Scientist: The target is the 6-Cys domain of Plasmodium berghei female gametocyte surface protein P47: NIDGCDFTVPKGKGLYKNGFALSEINNDEEICTVHIGRGQNSNAAGLKCPYNLTPAHCFKHVLYEKKYKNGNNVFQTFLLDDVLRTVDIEYYYNAKLSAHIVGIPTIPEKSETVRCVCEHDGKKGIMELKISSSKN

The starting nanobody is: EVQLVESGGGLVQPGGSLTLSCAASGSLSSFDFVAWYRQAPGKKRELVAGIYSNGSLYYMDSVKGRFTISRDNAKNSVYLQMNSLRAEDTAVYYCAAWEYGGKIKDYWGQGTLVTVSS

Modelled complex:
């Protein structure tokens, strides 16, 4: 039972526990938040997006917030390995399902939040992956 | 095992140009993503430019209009044309690619140093 975001079907009906069909969101975008790591049930997360995925190779690449003093936060593409500063992260992709999986056997010492965005017909589903630190 | 070998780095004046080349020992057409990254001392690796398997291109904002990524599948090579170079472009540039196989495998070159100095 891997937590994750499935952006193709209603909440609770998909490949992963979280998510929502993009056709069903009221705003231009909506966030699907998944927590993994210390204090959580899992060190793994999934994402299903057969549409336009940014970065296309999430979770190997992720959007990570670069904060500016003027308050205009900008997400840039980084390697998740570098965000978490570890090299034992495992990445999987099932092309038939358009499903991505990340496994983080060694939880980092510092909590981090990363994003991947699934977009179709002007609607965005934002997977926000919160990785809780080893401290707790 | 595929190997990636970069070349073309060097010292250049601001406003100058360089072409980086990345030769692969195997077929580049099998990779899902081929790209150039760079890393300046004390900073995380940045994705500079990439080519997705569907042919779409990525450029980081600060290099748009100045850098061009391209590939030549017959030569198994990826290129980064760098124009209007600035001091901020100084970094070690890495060629990278990854391969489908269920579990994603990534391949990295050794890096080539680009120094932009006035």

With each chain numbered sequentially, not by an antibody scheme, where do they meet?

Colleague: The binder's CDR3 pairs backbone to backbone with a target strand, Gly102 to target Tyr93 and Ile104 to target Tyr91. Its Trp98 lies against target His57, Lys60 and His61, while its framework covers target His61, Phe78, Leu79 and Asp82. All structures and binding changes here are computational predictions, not observations.

Scientist: What does Y100F do in CDR3?

Colleague: Computed binding goes up, making this variant the incumbent, the design that further mutations build on. Tyr100 rests against target Tyr93; phenylalanine keeps that contact and adds target His57. Without its hydroxyl, the ring may settle better between them. Binder Lys44 also gains contact with target Val83.

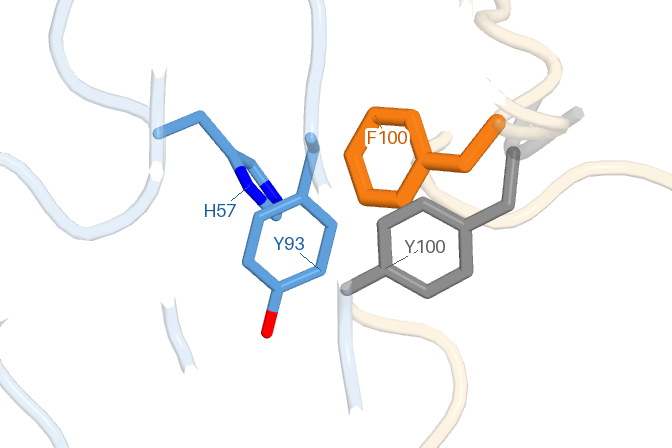
Y100F is shown with the old side chain gray, the new one orange, and target His57 and Tyr93 blue. These views use one predicted model apiece and draw its polar contacts as dashes; the discussion ignores those that don't recur across predictions.

Scientist: And I104L, further along CDR3?

Colleague: It is expected to be a much weaker binder. Isoleucine both hydrogen-bonds to and leans against target Tyr91, whereas the leucine variant has no reliably predicted placement. Moving the branch away from the beta carbon may make strand pairing less favorable.

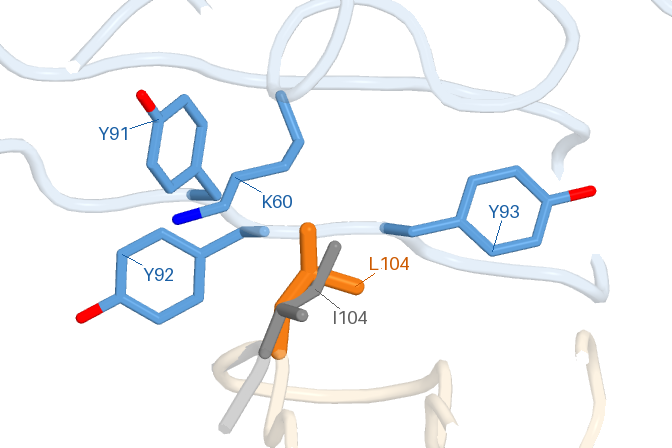
I104L is shown with target Lys60, Tyr91, Tyr92 and Tyr93.

Scientist: What about W98Q, near the start of CDR3?

Colleague: Computed binding goes down sharply. Tryptophan spans target His57, Lys60 and His61, and with glutamine no dependable bound arrangement emerges. A small, flexible amide probably cannot replace that broad aromatic surface.

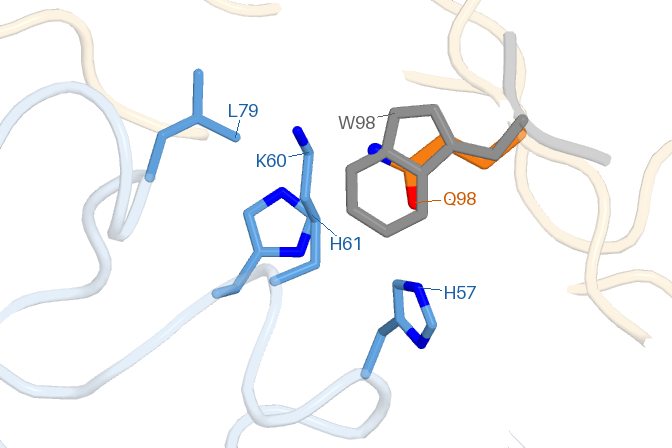
W98Q appears with target His57, Lys60, His61 and Leu79.

Scientist: How does G101E in CDR3 fare?

Colleague: It is expected to be a stronger binder, and the mutation joins Y100F in the incumbent. Glycine has no lasting target contact, while glutamate hydrogen-bonds to the backbone of target Ala95, in a helix. That anchor seems to outweigh binder Phe33, Tyr52 and Trp98 all losing touch with target His57.

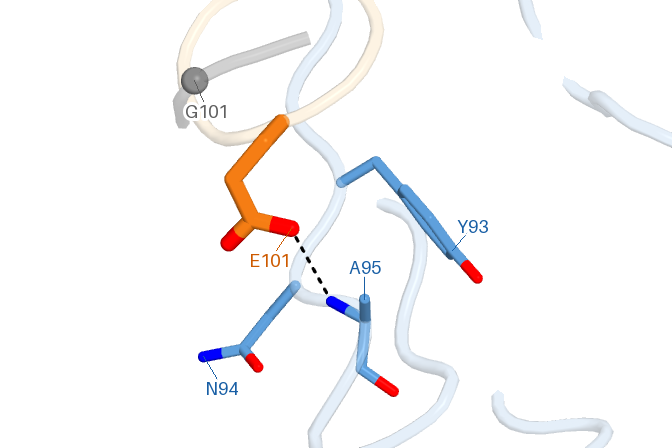
G101E is drawn beside target Tyr93, Asn94 and Ala95.

Scientist: And E101T at that position?

Colleague: Computed binding goes down a long way. The bond to target Ala95 disappears, and threonine finds no steady partner, presumably being too short. Binder Arg45 also loses a backbone hydrogen bond to target Asp82.

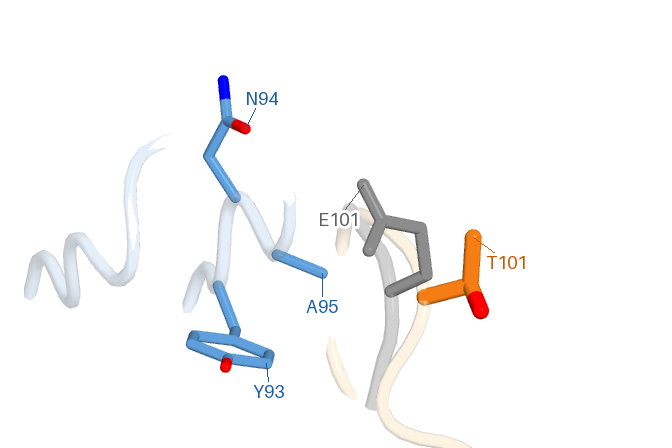
E101T is shown with target Tyr93, Asn94 and Ala95.

Scientist: What happens with I104A?

Colleague: A weaker binder is expected. Alanine preserves the backbone bond to target Tyr91 but gives up isoleucine's packing there, suggesting that the side chain matters too. Among other shifts, binder Lys103 gains a salt bridge to target Glu90, without rescuing the variant.

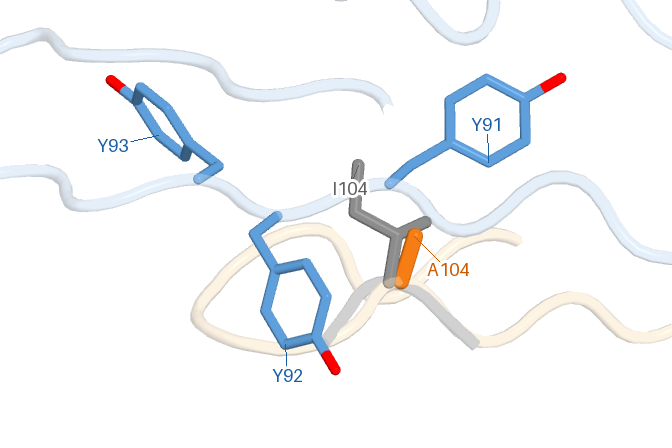
I104A appears with target Tyr91, Tyr92 and Tyr93.

Scientist: And D106G, late in CDR3?

Colleague: Computed binding goes down. Aspartate forms a salt bridge with target Lys60, and glycine offers no replacement. Binder contacts with target His61 and Asp82 also drop away, so the cost may include a looser loop as well as the missing charge.

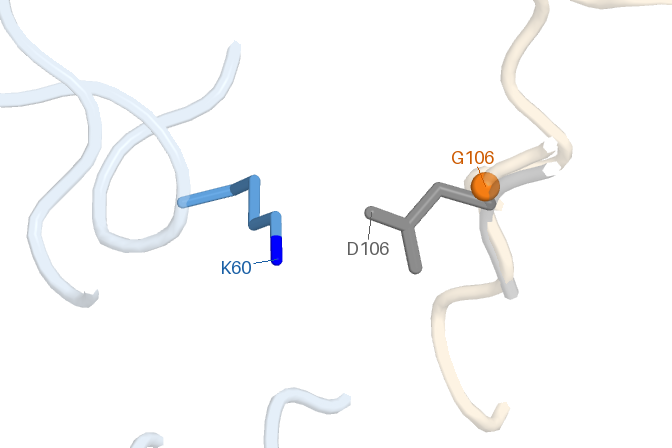
D106G is drawn with target Lys60.

Scientist: What does Y52F do in CDR2?

Colleague: Computed binding is about unchanged, so the incumbent keeps tyrosine. Either ring sits against target Ala56, suggesting that the hydroxyl adds little. The bridge from binder Asp106 to target Lys60 also disappears, here without evident cost.

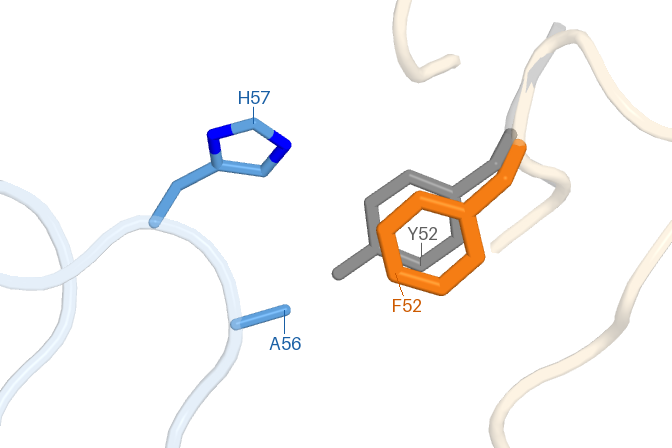
Y52F is shown beside target Ala56 and His57.

Scientist: And Y52N?

Colleague: Computed binding stays roughly level, and the mutation is not kept. Asparagine trades packing against target Ala56 for a hydrogen bond to target His57. That bond and gains elsewhere, including binder Phe33 meeting the same histidine, may offset the missing ring.

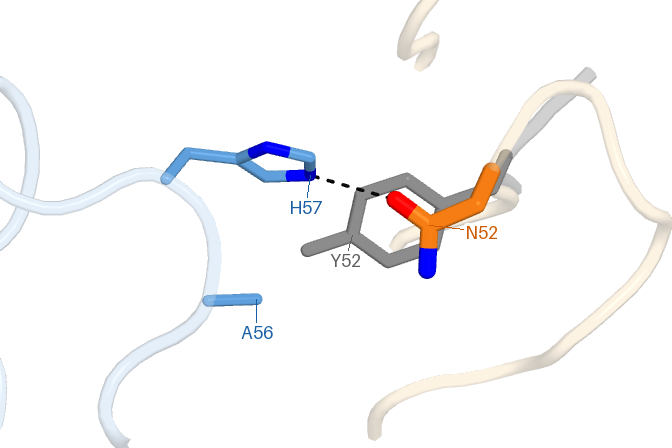
Y52N appears with target Ala56 and His57.

Scientist: How about D106E?

Colleague: This is expected to be a weaker binder. Both acids bridge to target Lys60, so charge alone is insufficient. The longer side chain may shift the binder, whose Lys44 and Arg45 each lose an interaction with target Asp82.

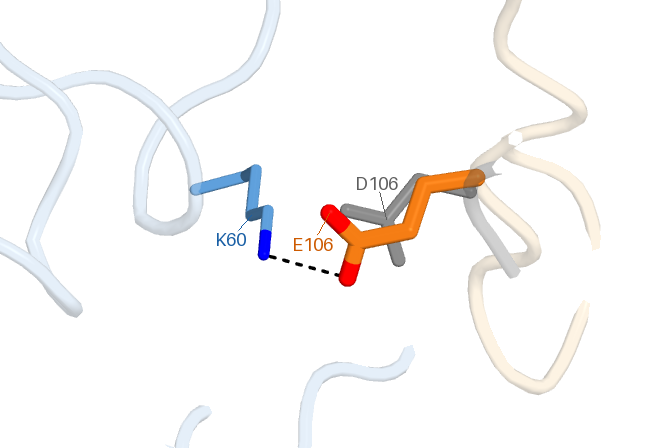
D106E is shown with target Lys60.

Scientist: What comes of Y52L?

Colleague: Computed binding goes down. Leucine touches target His57 instead of Ala56. Its branched aliphatic shape may fit this loop less well than a flat ring or amide, though the contacts give no clear explanation.

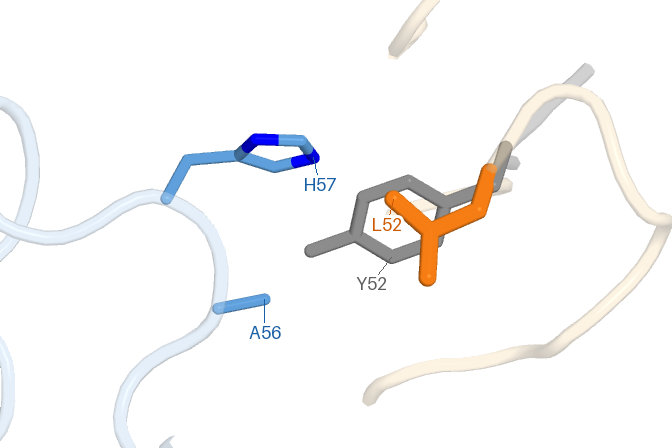
Y52L is drawn beside target Ala56 and His57.

Scientist: And F100E?

Colleague: A far weaker binder is expected. In the incumbent, Phe100 lies against target His57; glutamate keeps that contact and even adds a hydrogen bond to it. Losing the aromatic surface and partly burying a charge next to binder Glu101 probably cost more than the bond returns.

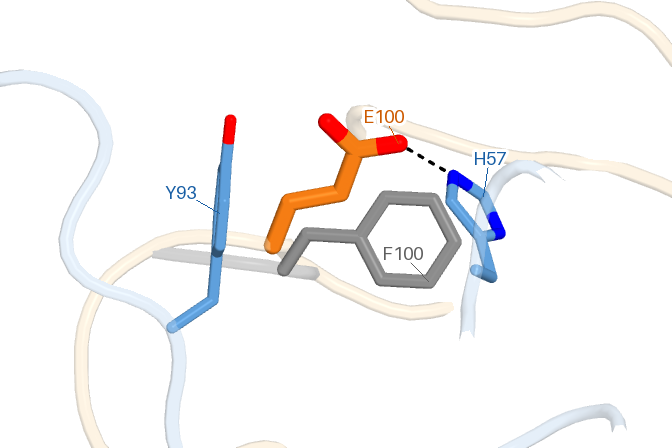
F100E appears with target His57 and Tyr93.

Scientist: What does E101D do?

Colleague: Computed binding goes down steeply. Aspartate loses the bond to target Ala95 and only grazes target Tyr93. It has glutamate's charge but is one methylene shorter, which, as with threonine, points to reach as the requirement.

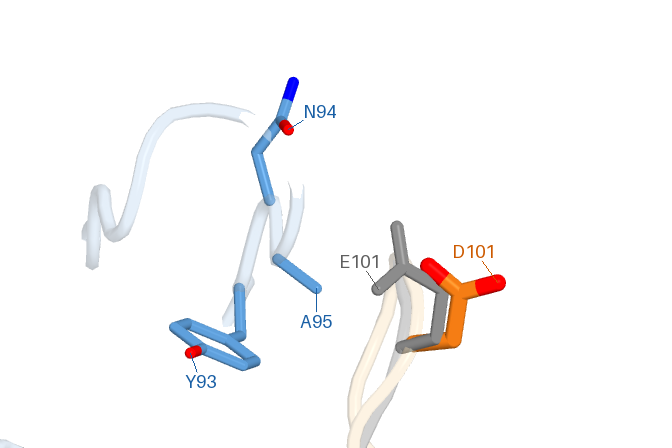
E101D is shown with target Tyr93, Asn94 and Ala95.

Scientist: How does I104V fare?

Colleague: Computed binding goes up, and this variant becomes the incumbent. Valine retains the backbone bond and packing with target Tyr91 and adds contact with target Tyr92. Like isoleucine, and unlike leucine or alanine, it is beta-branched, which suits a strand, and its smaller size may allow a closer fit.

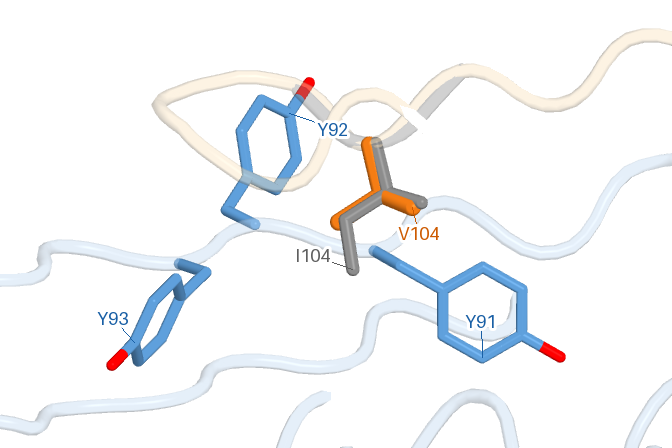
I104V is drawn with target Tyr91, Tyr92 and Tyr93.

Scientist: What about F33L in CDR1?

Colleague: It is expected to be a weaker binder. Both side chains merely brush target His61, but binder Trp98 loses its contact with that histidine. Phe33 may therefore help indirectly, by positioning the tryptophan.

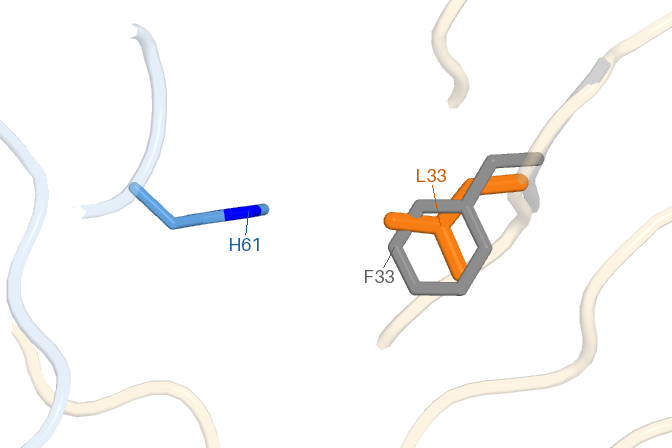
F33L appears beside target His61.

Scientist: And K103P in CDR3?

Colleague: Computed binding goes down greatly. Proline touches target Tyr92 just as lysine does, so the contacts don't account for it. Its constrained backbone may strain the strand pairing on either side.

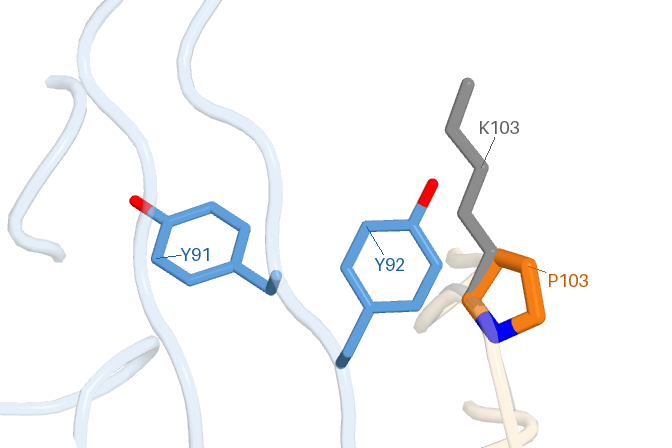
K103P is shown with target Tyr91 and Tyr92.

Scientist: Which design comes out best overall?

Colleague: Y100F+G101E+I104V has a confidently predicted interface and is expected to be a much stronger binder than the start: EVQLVESGGGLVQPGGSLTLSCAASGSLSSFDFVAWYRQAPGKKRELVAGIYSNGSLYYMDSVKGRFTISRDNAKNSVYLQMNSLRAEDTAVYYCAAWEFEGKVKDYWGQGTLVTVSS

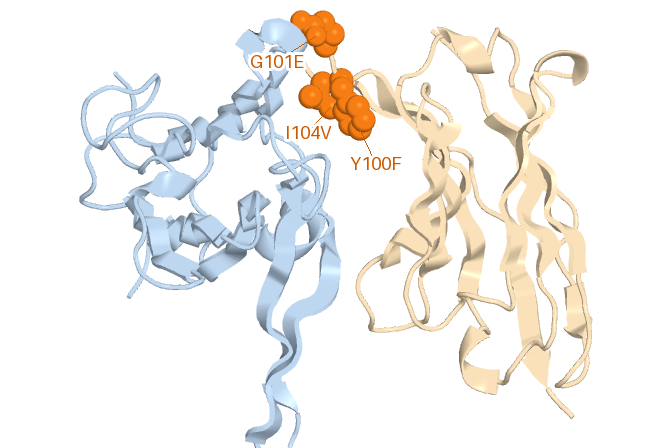
The final complex has the target pale blue and the binder pale orange, with the side chains changed by Y100F+G101E+I104V as orange spheres.

Scientist: So what does this target want from a binder?

Colleague: The predictions favor a CDR3 paired with target Tyr91 to Tyr93, through binder Gly102 and a beta-branched residue at 104, preferably valine. They favor phenylalanine at 100 against target His57 and Tyr93, glutamate at 101 to reach target Ala95, tryptophan at 98 over target Lys60, His61 and Leu79, and aspartate at 106 facing target Lys60.

The binder's framework residues Tyr37, Lys44, Arg45, Leu47 and Trp108 cover the neighboring patch, though no variant tests them. Binder Phe33 is worth keeping, while position 52 accepts tyrosine, phenylalanine or asparagine. The predictions argue against leucine at 33, 52 or 104, alanine at 104, glutamine at 98, glutamate at 100, shorter side chains at 101, proline at 103, and glycine or glutamate at 106. Here, length and shape appear to matter even when charge or hydrophobicity is preserved.